User: A phenylalanine in the sheet of my target, a bacterial DUF4143 domain-containing protein, lies beneath the helix of an 86-residue minibinder.

Target: MMTCLAYCQERAKEFSCARQLVITLSDEEHCELDVFMLIDNQLALCIECKSGEYRQDIDRYVSLRKRLGLTGKKLVMCVAGLSDEHARGLTAMYDLTFVSEQGLLPHLRTLF

Starting binder: QHHIVRVNGTLRLRAKGAPPSAKPLIIITRLVLDLSSVNYLPEGFDPDDEDDARRVARRDALRFLERLAAYLSSRYDADITVEVPN

Backbone model:
């Protein structure tokens, strides 16, 4: 994660970041985000890292993305052990971006 | 060398014109800041001084939430409140 944050910070004229945020969508529904970046007052980029079961969370994060006004490239689910092929399939299936740990930095590069 | 500080900052987003008692559409709470990676530190900052660490973390949390509120306001017709306790 630190390499990815450093990459984004080096590319930003203005960079603000918070970690481990809790966002409540309703009385009983909340999401955690490992990283929330604000870059140049124009780009909001959210990353959630999952090391275990993630499939039951997908719809919640799609809802979060929509409420934050983000395009699918701007809310990223980074899943440990996910192959690049599987990540591309999930990205095509859902209106979110899925990456492996190795795919996270390459994806971030496409946003600059 | 990481100085991790949790701040109980809050951003609440409501539909514009909603009464103060209405439930927010989004509540963002709990932020974790890594003071060793902030863009700037005040002169004379001592990371081992808990008062200094909390003061910087509170300032950075407030800055982040205010910037996020500005971002969200540009995309929503909404009333946004930001609070970071002392």
């Amino acid at each position: 994660m630190m390499t990815c944050l450093a990459y984004c910070q080096e590319r930003a004229k203005e960079f603000s970041c918070a970690r481990q945020l809790v966002i409540t969508l309703s009385d009983e529904e909340h999401c955690e985000l490992d990283v929330f970046m604000l870059i140049d007052n124009q780009l909001a980029l959210c990353i959630e890292c999952k090391s275990g079961e993630y499939r039951q969370d997908i719809d919640r994060y799609v809802s979060l993305r929509k409420r934050l006004g983000l395009t699918g490239k701007k809310l990223v689910m980074c899943v440990a052990g996910l192959s690049d092929e599987h990540a591309r399939g999930l990205t095509a299936m859902y209106d979110l971006t899925f990456v492996s740990e190795q795919g996270l930095l390459p994806h971030l590069r496409t946003l600059f | 060398q990481h100085h991790i500080v949790r701040v109980n900052g809050t951003l609440r987003l409501r539909a514009k014109g909603a009464p103060p008692s209405a439930k927010p559409l989004i509540i963002i709470t709990r932020l974790v800041l890594d003071l060793s990676s902030v863009n700037y530190l005040p002169e004379g900052f001592d990371p081992d001084d808990e008062d200094d660490a909390r003061r910087v973390a509170r300032r950075d949390a407030l800055r982040f939430l205010e910037r996020l509120a500005a971002y969200l306001s540009s995309r929503y017709d909404a009333d946004i409140t930001v609070e970071v306790p002392n």

How do they meet?

Reply: The structures and binding effects here are inferred by computation, not observed. The binder's third strand pairs with the target strand running from R19 to T24. Its helix covers target F36 and L38 and reaches toward target R67 and L68. Each variant carries binder replacements and is compared with the template, the best design so far.

User: Say whether Y76->Q raises predicted binding.

Reply: It doesn't; it lowers it. In the loop after the binder's helix, tyrosine rests against target R67 and hydrogen-bonds to the target backbone at K66 and R67. Glutamine keeps only the bond to R67, suggesting that the ring's packing matters.

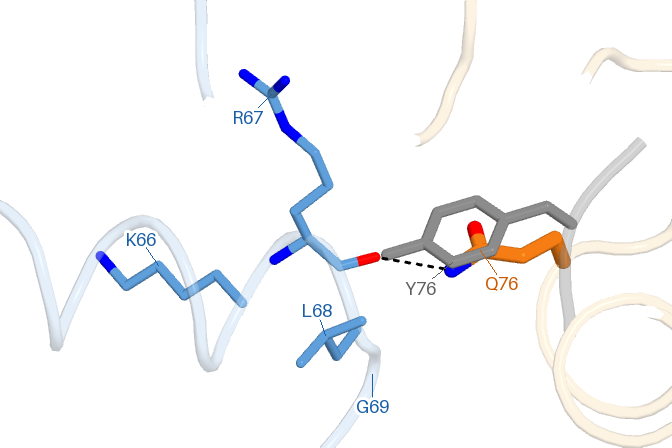
Y76->Q, with the old side chain gray, the new one orange, and target K66, R67, L68 and G69 blue. Dashes in these pictures mark polar contacts in a single prediction; the description keeps to bonds found in a majority of the models.

User: Would the R67->L variant hurt the binder's modelled grip?

Reply: No, it is predicted to improve it, and this becomes the template. The binder's helix gives up a salt bridge to target E14 and a hydrogen bond to S16, while leucine only grazes target S16, L38 and N41. Binder R63 gains a bond to the backbone of target F15, but the contacts don't clearly explain the improvement.

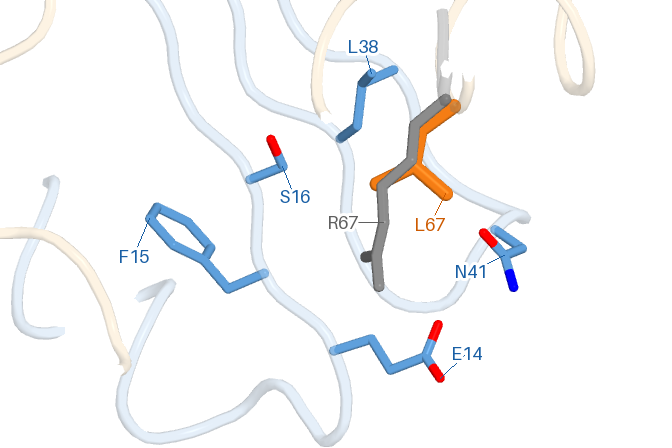
Binder R67->L beside target E14, S16, L38 and N41.

User: True or false: the variant with R63->A and Y76->R is predicted to bind less tightly than the template.

Reply: True, far less tightly. Alanine removes the helix's hydrogen bond to target F15, and the new arginine keeps the bond to target R67 without tyrosine's packing. Either loss could contribute, and this pair doesn't separate them.

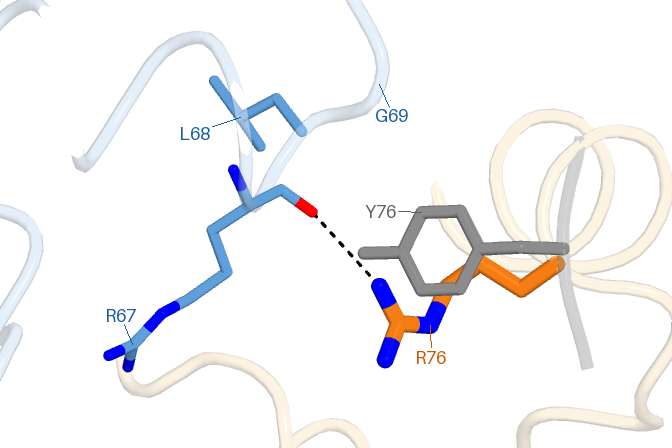
Y76->R near target R67, L68 and G69.

User: Say whether R75->Q raises computed binding.

Reply: It doesn't; predicted binding is flat. This helix arginine hydrogen-bonds to the backbone of target Q42, whereas glutamine merely brushes target L68 and G69. Binder Y71 gains bonds to the backbone of those two residues, which may compensate.

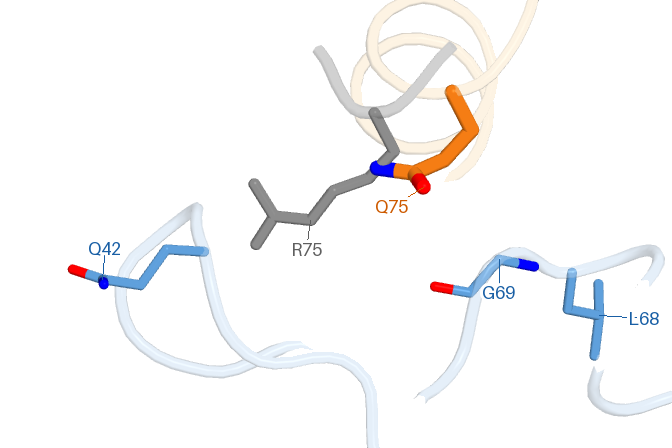
R75->Q with target Q42, L68 and G69.

User: Would I26->N hurt the predicted grip?

Reply: Yes, it is expected to weaken binding greatly. Isoleucine on the binder's strand nestles against target R67 and L68, but polar asparagine makes only glancing contact. The backbone bond between binder T29 and target V22 also goes, so hydrophobic packing here may steady the strand pairing.

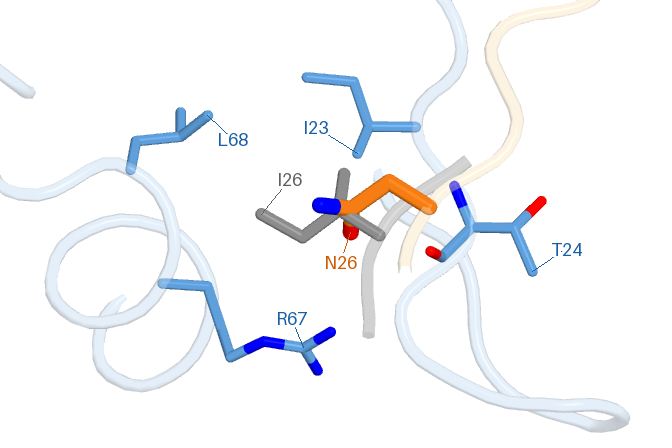
I26->N among target I23, T24, R67 and L68.

User: True or false: the N39->F variant is modelled to bind less tightly than the template.

Reply: False; predicted binding is roughly equal. The loop asparagine's hydrogen bond to target Q9 disappears, and phenylalanine finds no lasting partner. That bond seems dispensable.

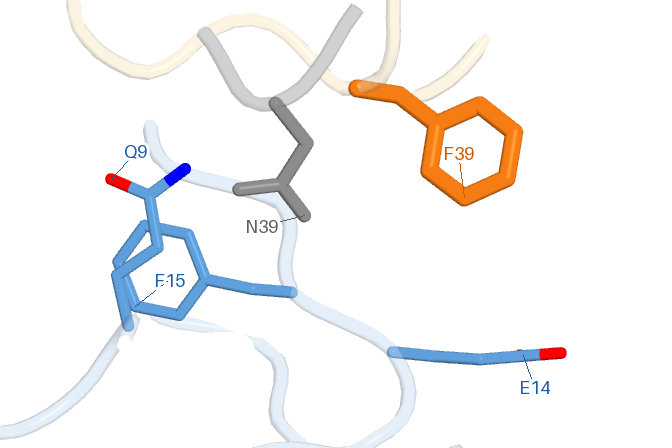
N39->F near target Q9, E14 and F15.

User: Say whether I26->F raises expected binding.

Reply: It doesn't; the prediction is level. Phenylalanine keeps the packing against target R67 and L68 and also reaches target I23 and L25, while binder Y71 and L72 lose some packing. A larger hydrophobic side chain appears acceptable, without net benefit.

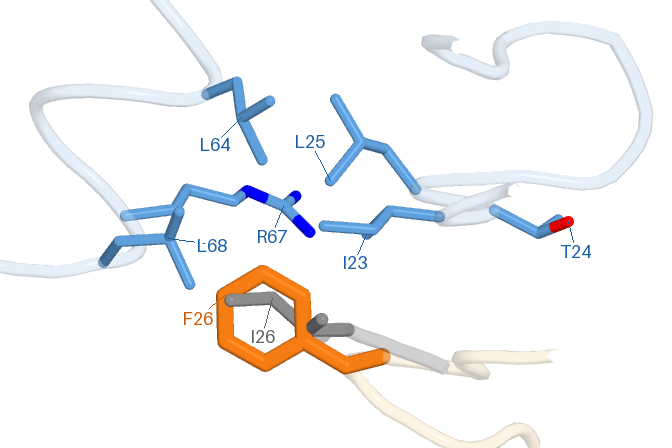
I26->F among target I23, L25, R67 and L68.

User: Would I26->N together with I27->Q hurt the modelled grip?

Reply: Yes, the pair is predicted to weaken binding. Asparagine still lies against target R67 but loses L68, while glutamine preserves the backbone pairing with target T24. Since I26->N is unfavorable alone, it is the likelier cause, though the contacts don't establish why the pair suffers less.

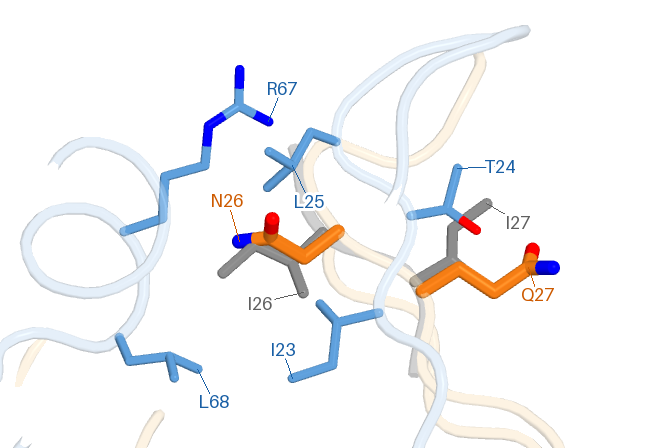
I26->N and I27->Q with target I23, T24, R67 and L68.

User: True or false: the L25->W variant has weaker computed binding than the template.

Reply: False; the two come out about equal. This binder strand position hydrogen-bonds to target R67 through its backbone, which tryptophan can do just as leucine does.

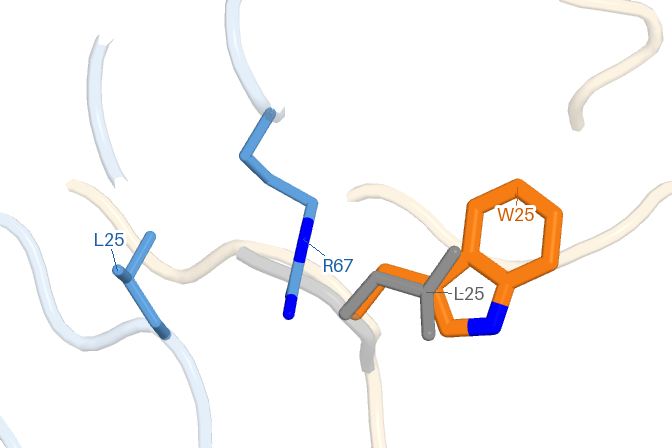
Binder L25->W beside target L25 and R67.

User: Say whether I28->W raises predicted binding.

Reply: It doesn't; it lowers it. Isoleucine's packing against target I23 gives way to a backbone bond with target V22. Target T24 now pairs with binder I26 instead of I27, and I26 leaves target R67. The bulky ring seems to push the strand out of register.

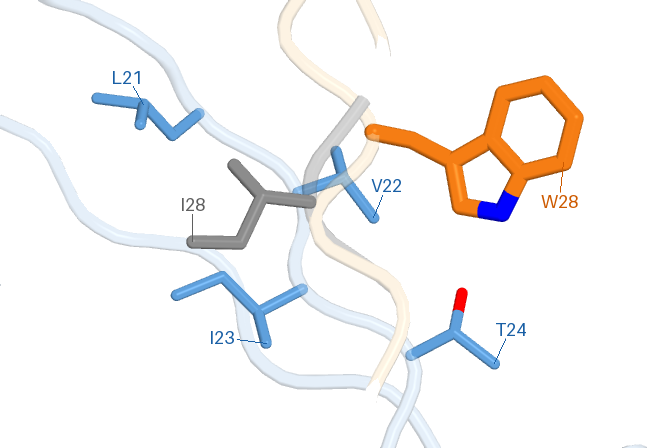
I28->W along target L21, V22, I23 and T24.

User: Would L25->E hurt the binder's expected grip?

Reply: No, predicted binding holds steady. Glutamate keeps the backbone bond to target R67 and adds one to target S26, while binder K23 switches its salt bridge from target D27 to E28. As with tryptophan, the side chain seems to matter little.

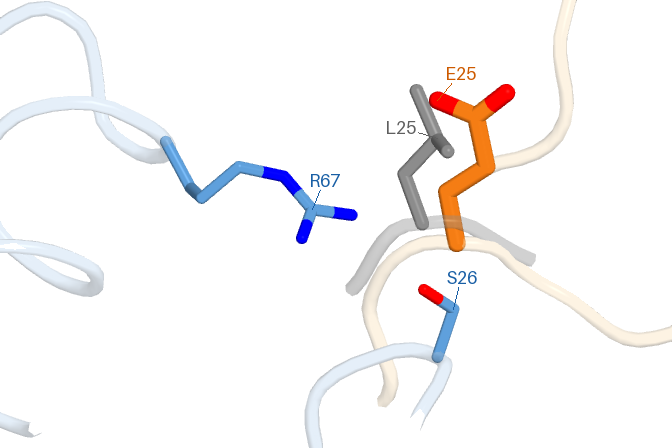
Binder L25->E beside target S26 and R67.

User: True or false: the N39->P variant is predicted to bind less tightly than the template.

Reply: False; modelled binding is much the same. Proline gives up the hydrogen bond to target Q9 and only skims target F15. Elsewhere, binder R30 gains a salt bridge with target E32. Again, the asparagine looks optional.

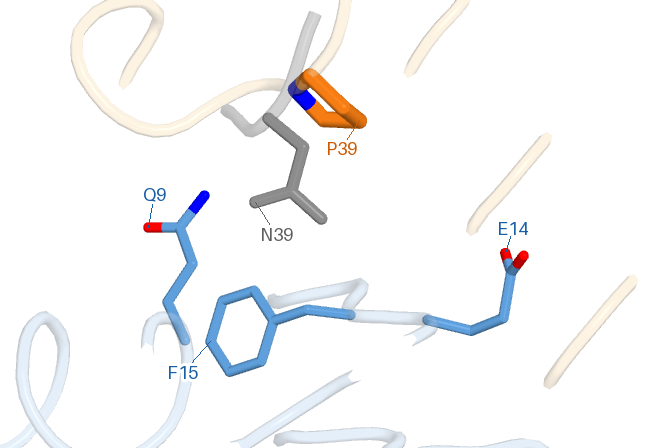
N39->P near target Q9, E14 and F15.

User: Say whether F64->I raises modelled binding.

Reply: It doesn't; it lowers it sharply. From the binder's helix, phenylalanine spreads across target S16, C17, A18, L21, F36 and L38. Isoleucine reaches only S16 and F36, so being hydrophobic is apparently not enough to cover this patch.

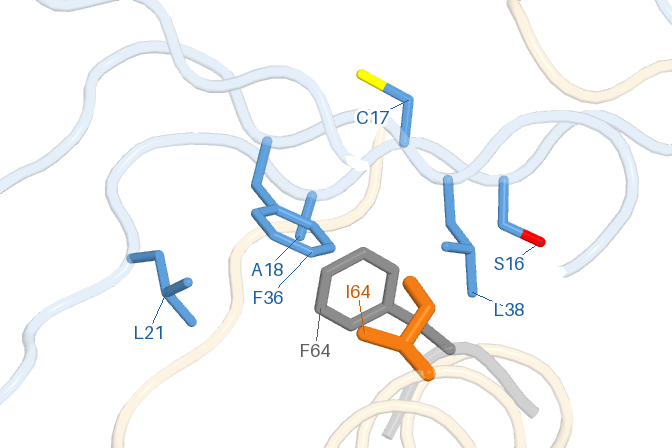
F64->I over target S16, C17, A18, L21, F36 and L38.

User: Would F64->R hurt the computed grip?

Reply: Yes, it is predicted to weaken binding severely. No reliable bound arrangement emerges, so its contacts can't be described. A plausible reason is the cost of burying a charge on the largely nonpolar surface that phenylalanine covers.

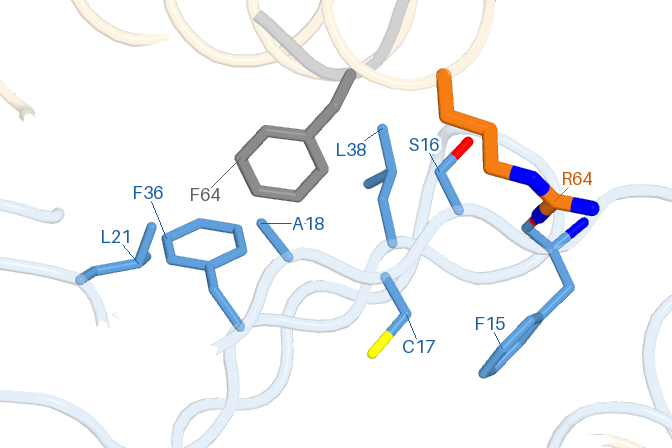
F64->R with target S16, A18, L21, F36 and L38.

User: True or false: the F64->W variant is expected to bind less tightly than the template.

Reply: True, and by a wide margin. Tryptophan touches the same target residues as phenylalanine, yet the hydrogen bonds from binder S37 to target Q9 and from binder R63 to target F15 vanish. The larger ring may wedge the neighboring surfaces apart.

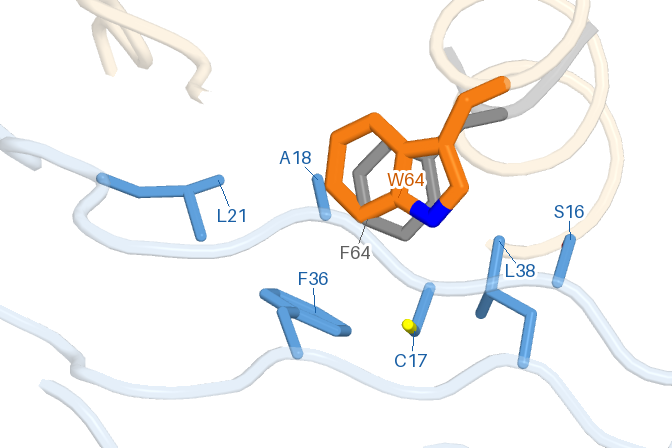
F64->W over target S16, C17, A18, L21, F36 and L38.

User: Say whether V32->D raises predicted binding.

Reply: It does, and it joins R67->L in the template. Like valine, aspartate on the strand pairs with the backbone of target R19 and lies against R19 and Q20. Binder R30 gains bonds to the target backbone at Q20 and V22, and binder H2 meets target M2. The negative charge may suit target R19, although no salt bridge appears.

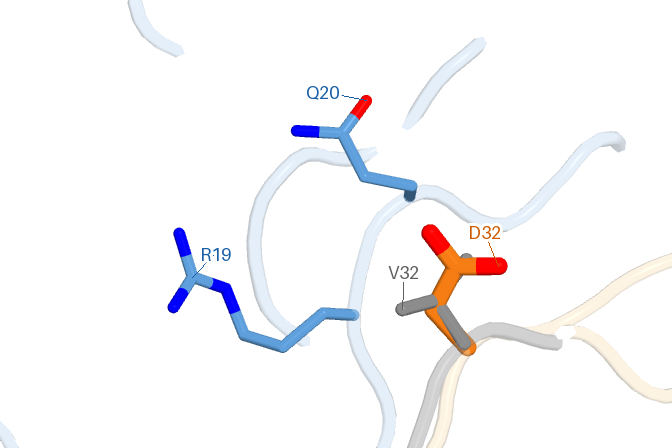
V32->D beside target R19 and Q20.

User: Would I27->L together with S37->L hurt the modelled grip?

Reply: No, the pair is predicted to improve it, and both enter the template. On the strand, binder L27 keeps the backbone pairing with target T24 and adds packing there. In the loop, serine hardly reaches target Q9, whereas binder L37 bonds to it through its backbone and settles against target M2 and L5. Extra nonpolar contact probably helps, but neither replacement can be credited alone.

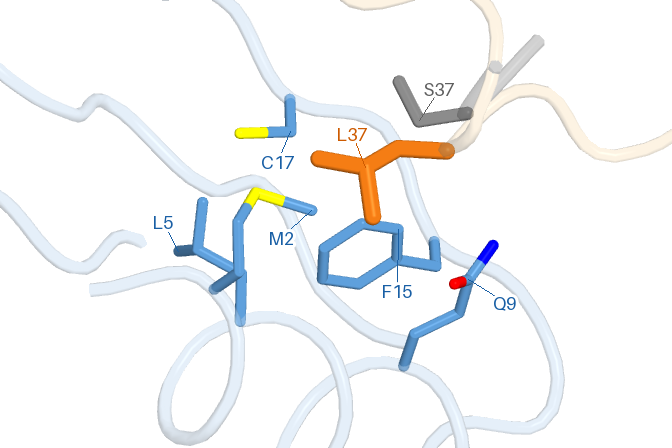
S37->L near target M2, L5 and Q9.

User: True or false: the variant with Y71->F and R75->T is computed to bind less tightly than the template.

Reply: False; predicted binding is roughly equal. Without tyrosine's hydroxyl, the binder's helix loses bonds to the target backbone at L68 and G69, but the ring stays on target A44 and adds L70, perhaps an even trade. Threonine, like arginine, only grazes target L68 and G69.

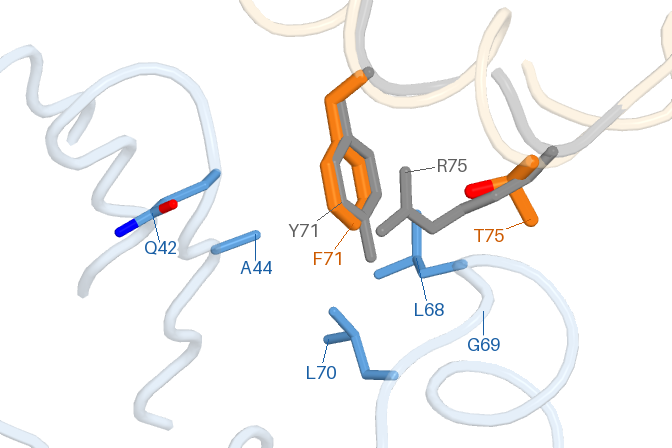
Y71->F and R75->T with target A44, L68, G69 and L70.

User: Say whether F64->D raises expected binding.

Reply: It doesn't; it lowers it. Aspartate touches and hydrogen-bonds to target S16 but abandons the rest of phenylalanine's patch. Binder L31 also loses target L21, and binder L68 loses target L38. A polar bond seems a poor substitute for the ring's fit.

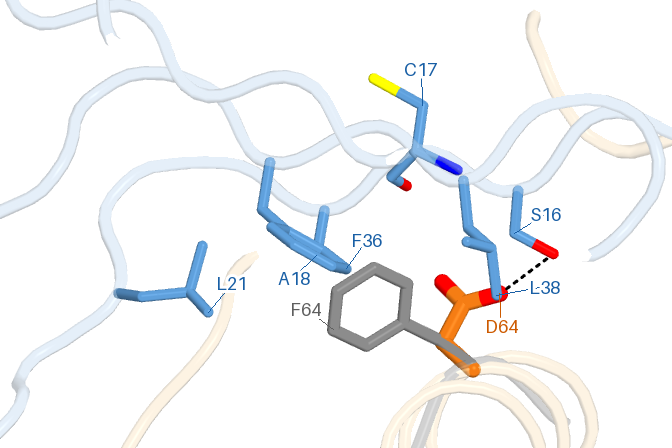
F64->D over target S16, C17, A18, L21, F36 and L38.

User: Which design ranks best overall, and what does this target want from a binder?

Reply: The best carries R67->L, V32->D, I27->L and S37->L. It is predicted to bind far better than the starting design, with a confidently modelled interface.

Its sequence: QHHIVRVNGTLRLRAKGAPPSAKPLILITRLDLDLSLVNYLPEGFDPDDEDDARRVARRDALRFLELLAAYLSSRYDADITVEVPN

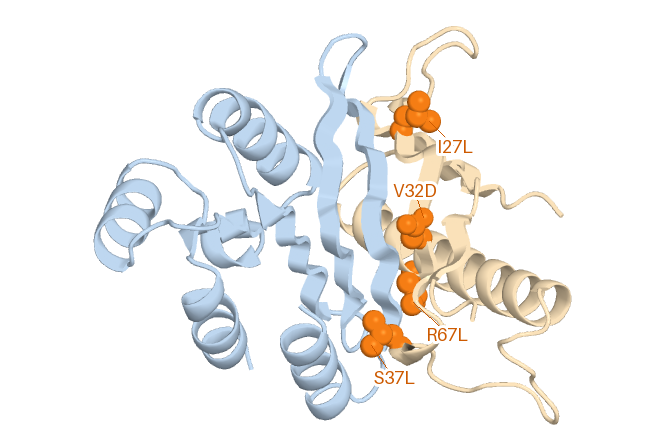
The whole final complex, with the target pale blue, the binder pale orange, and side chains that differ from the start as orange spheres.

The predictions favor a binder that pairs a strand with the target's R19 to T24 edge and lays a helix over the neighboring nonpolar patch. On that helix, they call for phenylalanine at binder position 64, where smaller, larger and charged replacements all fare worse, and prefer leucine to arginine at 67. Just beyond it, tyrosine is favored at 76, against target R67.

Along the binder's strand, they favor a hydrophobic side chain at 26, isoleucine over tryptophan at 28, and aspartate at 32 beside target R19. Leucines at binder 27 and 37 are favored as a pair, reaching target T24 and the helix bearing M2 and L5. Binder positions 25, 39 and 75 tolerate the replacements tried, as does 71 when changed together with 75. The things to avoid are a polar side chain such as asparagine at 26, bulk that shifts the strand at 28, loss of the ring at 76, and a poorer fit at 64.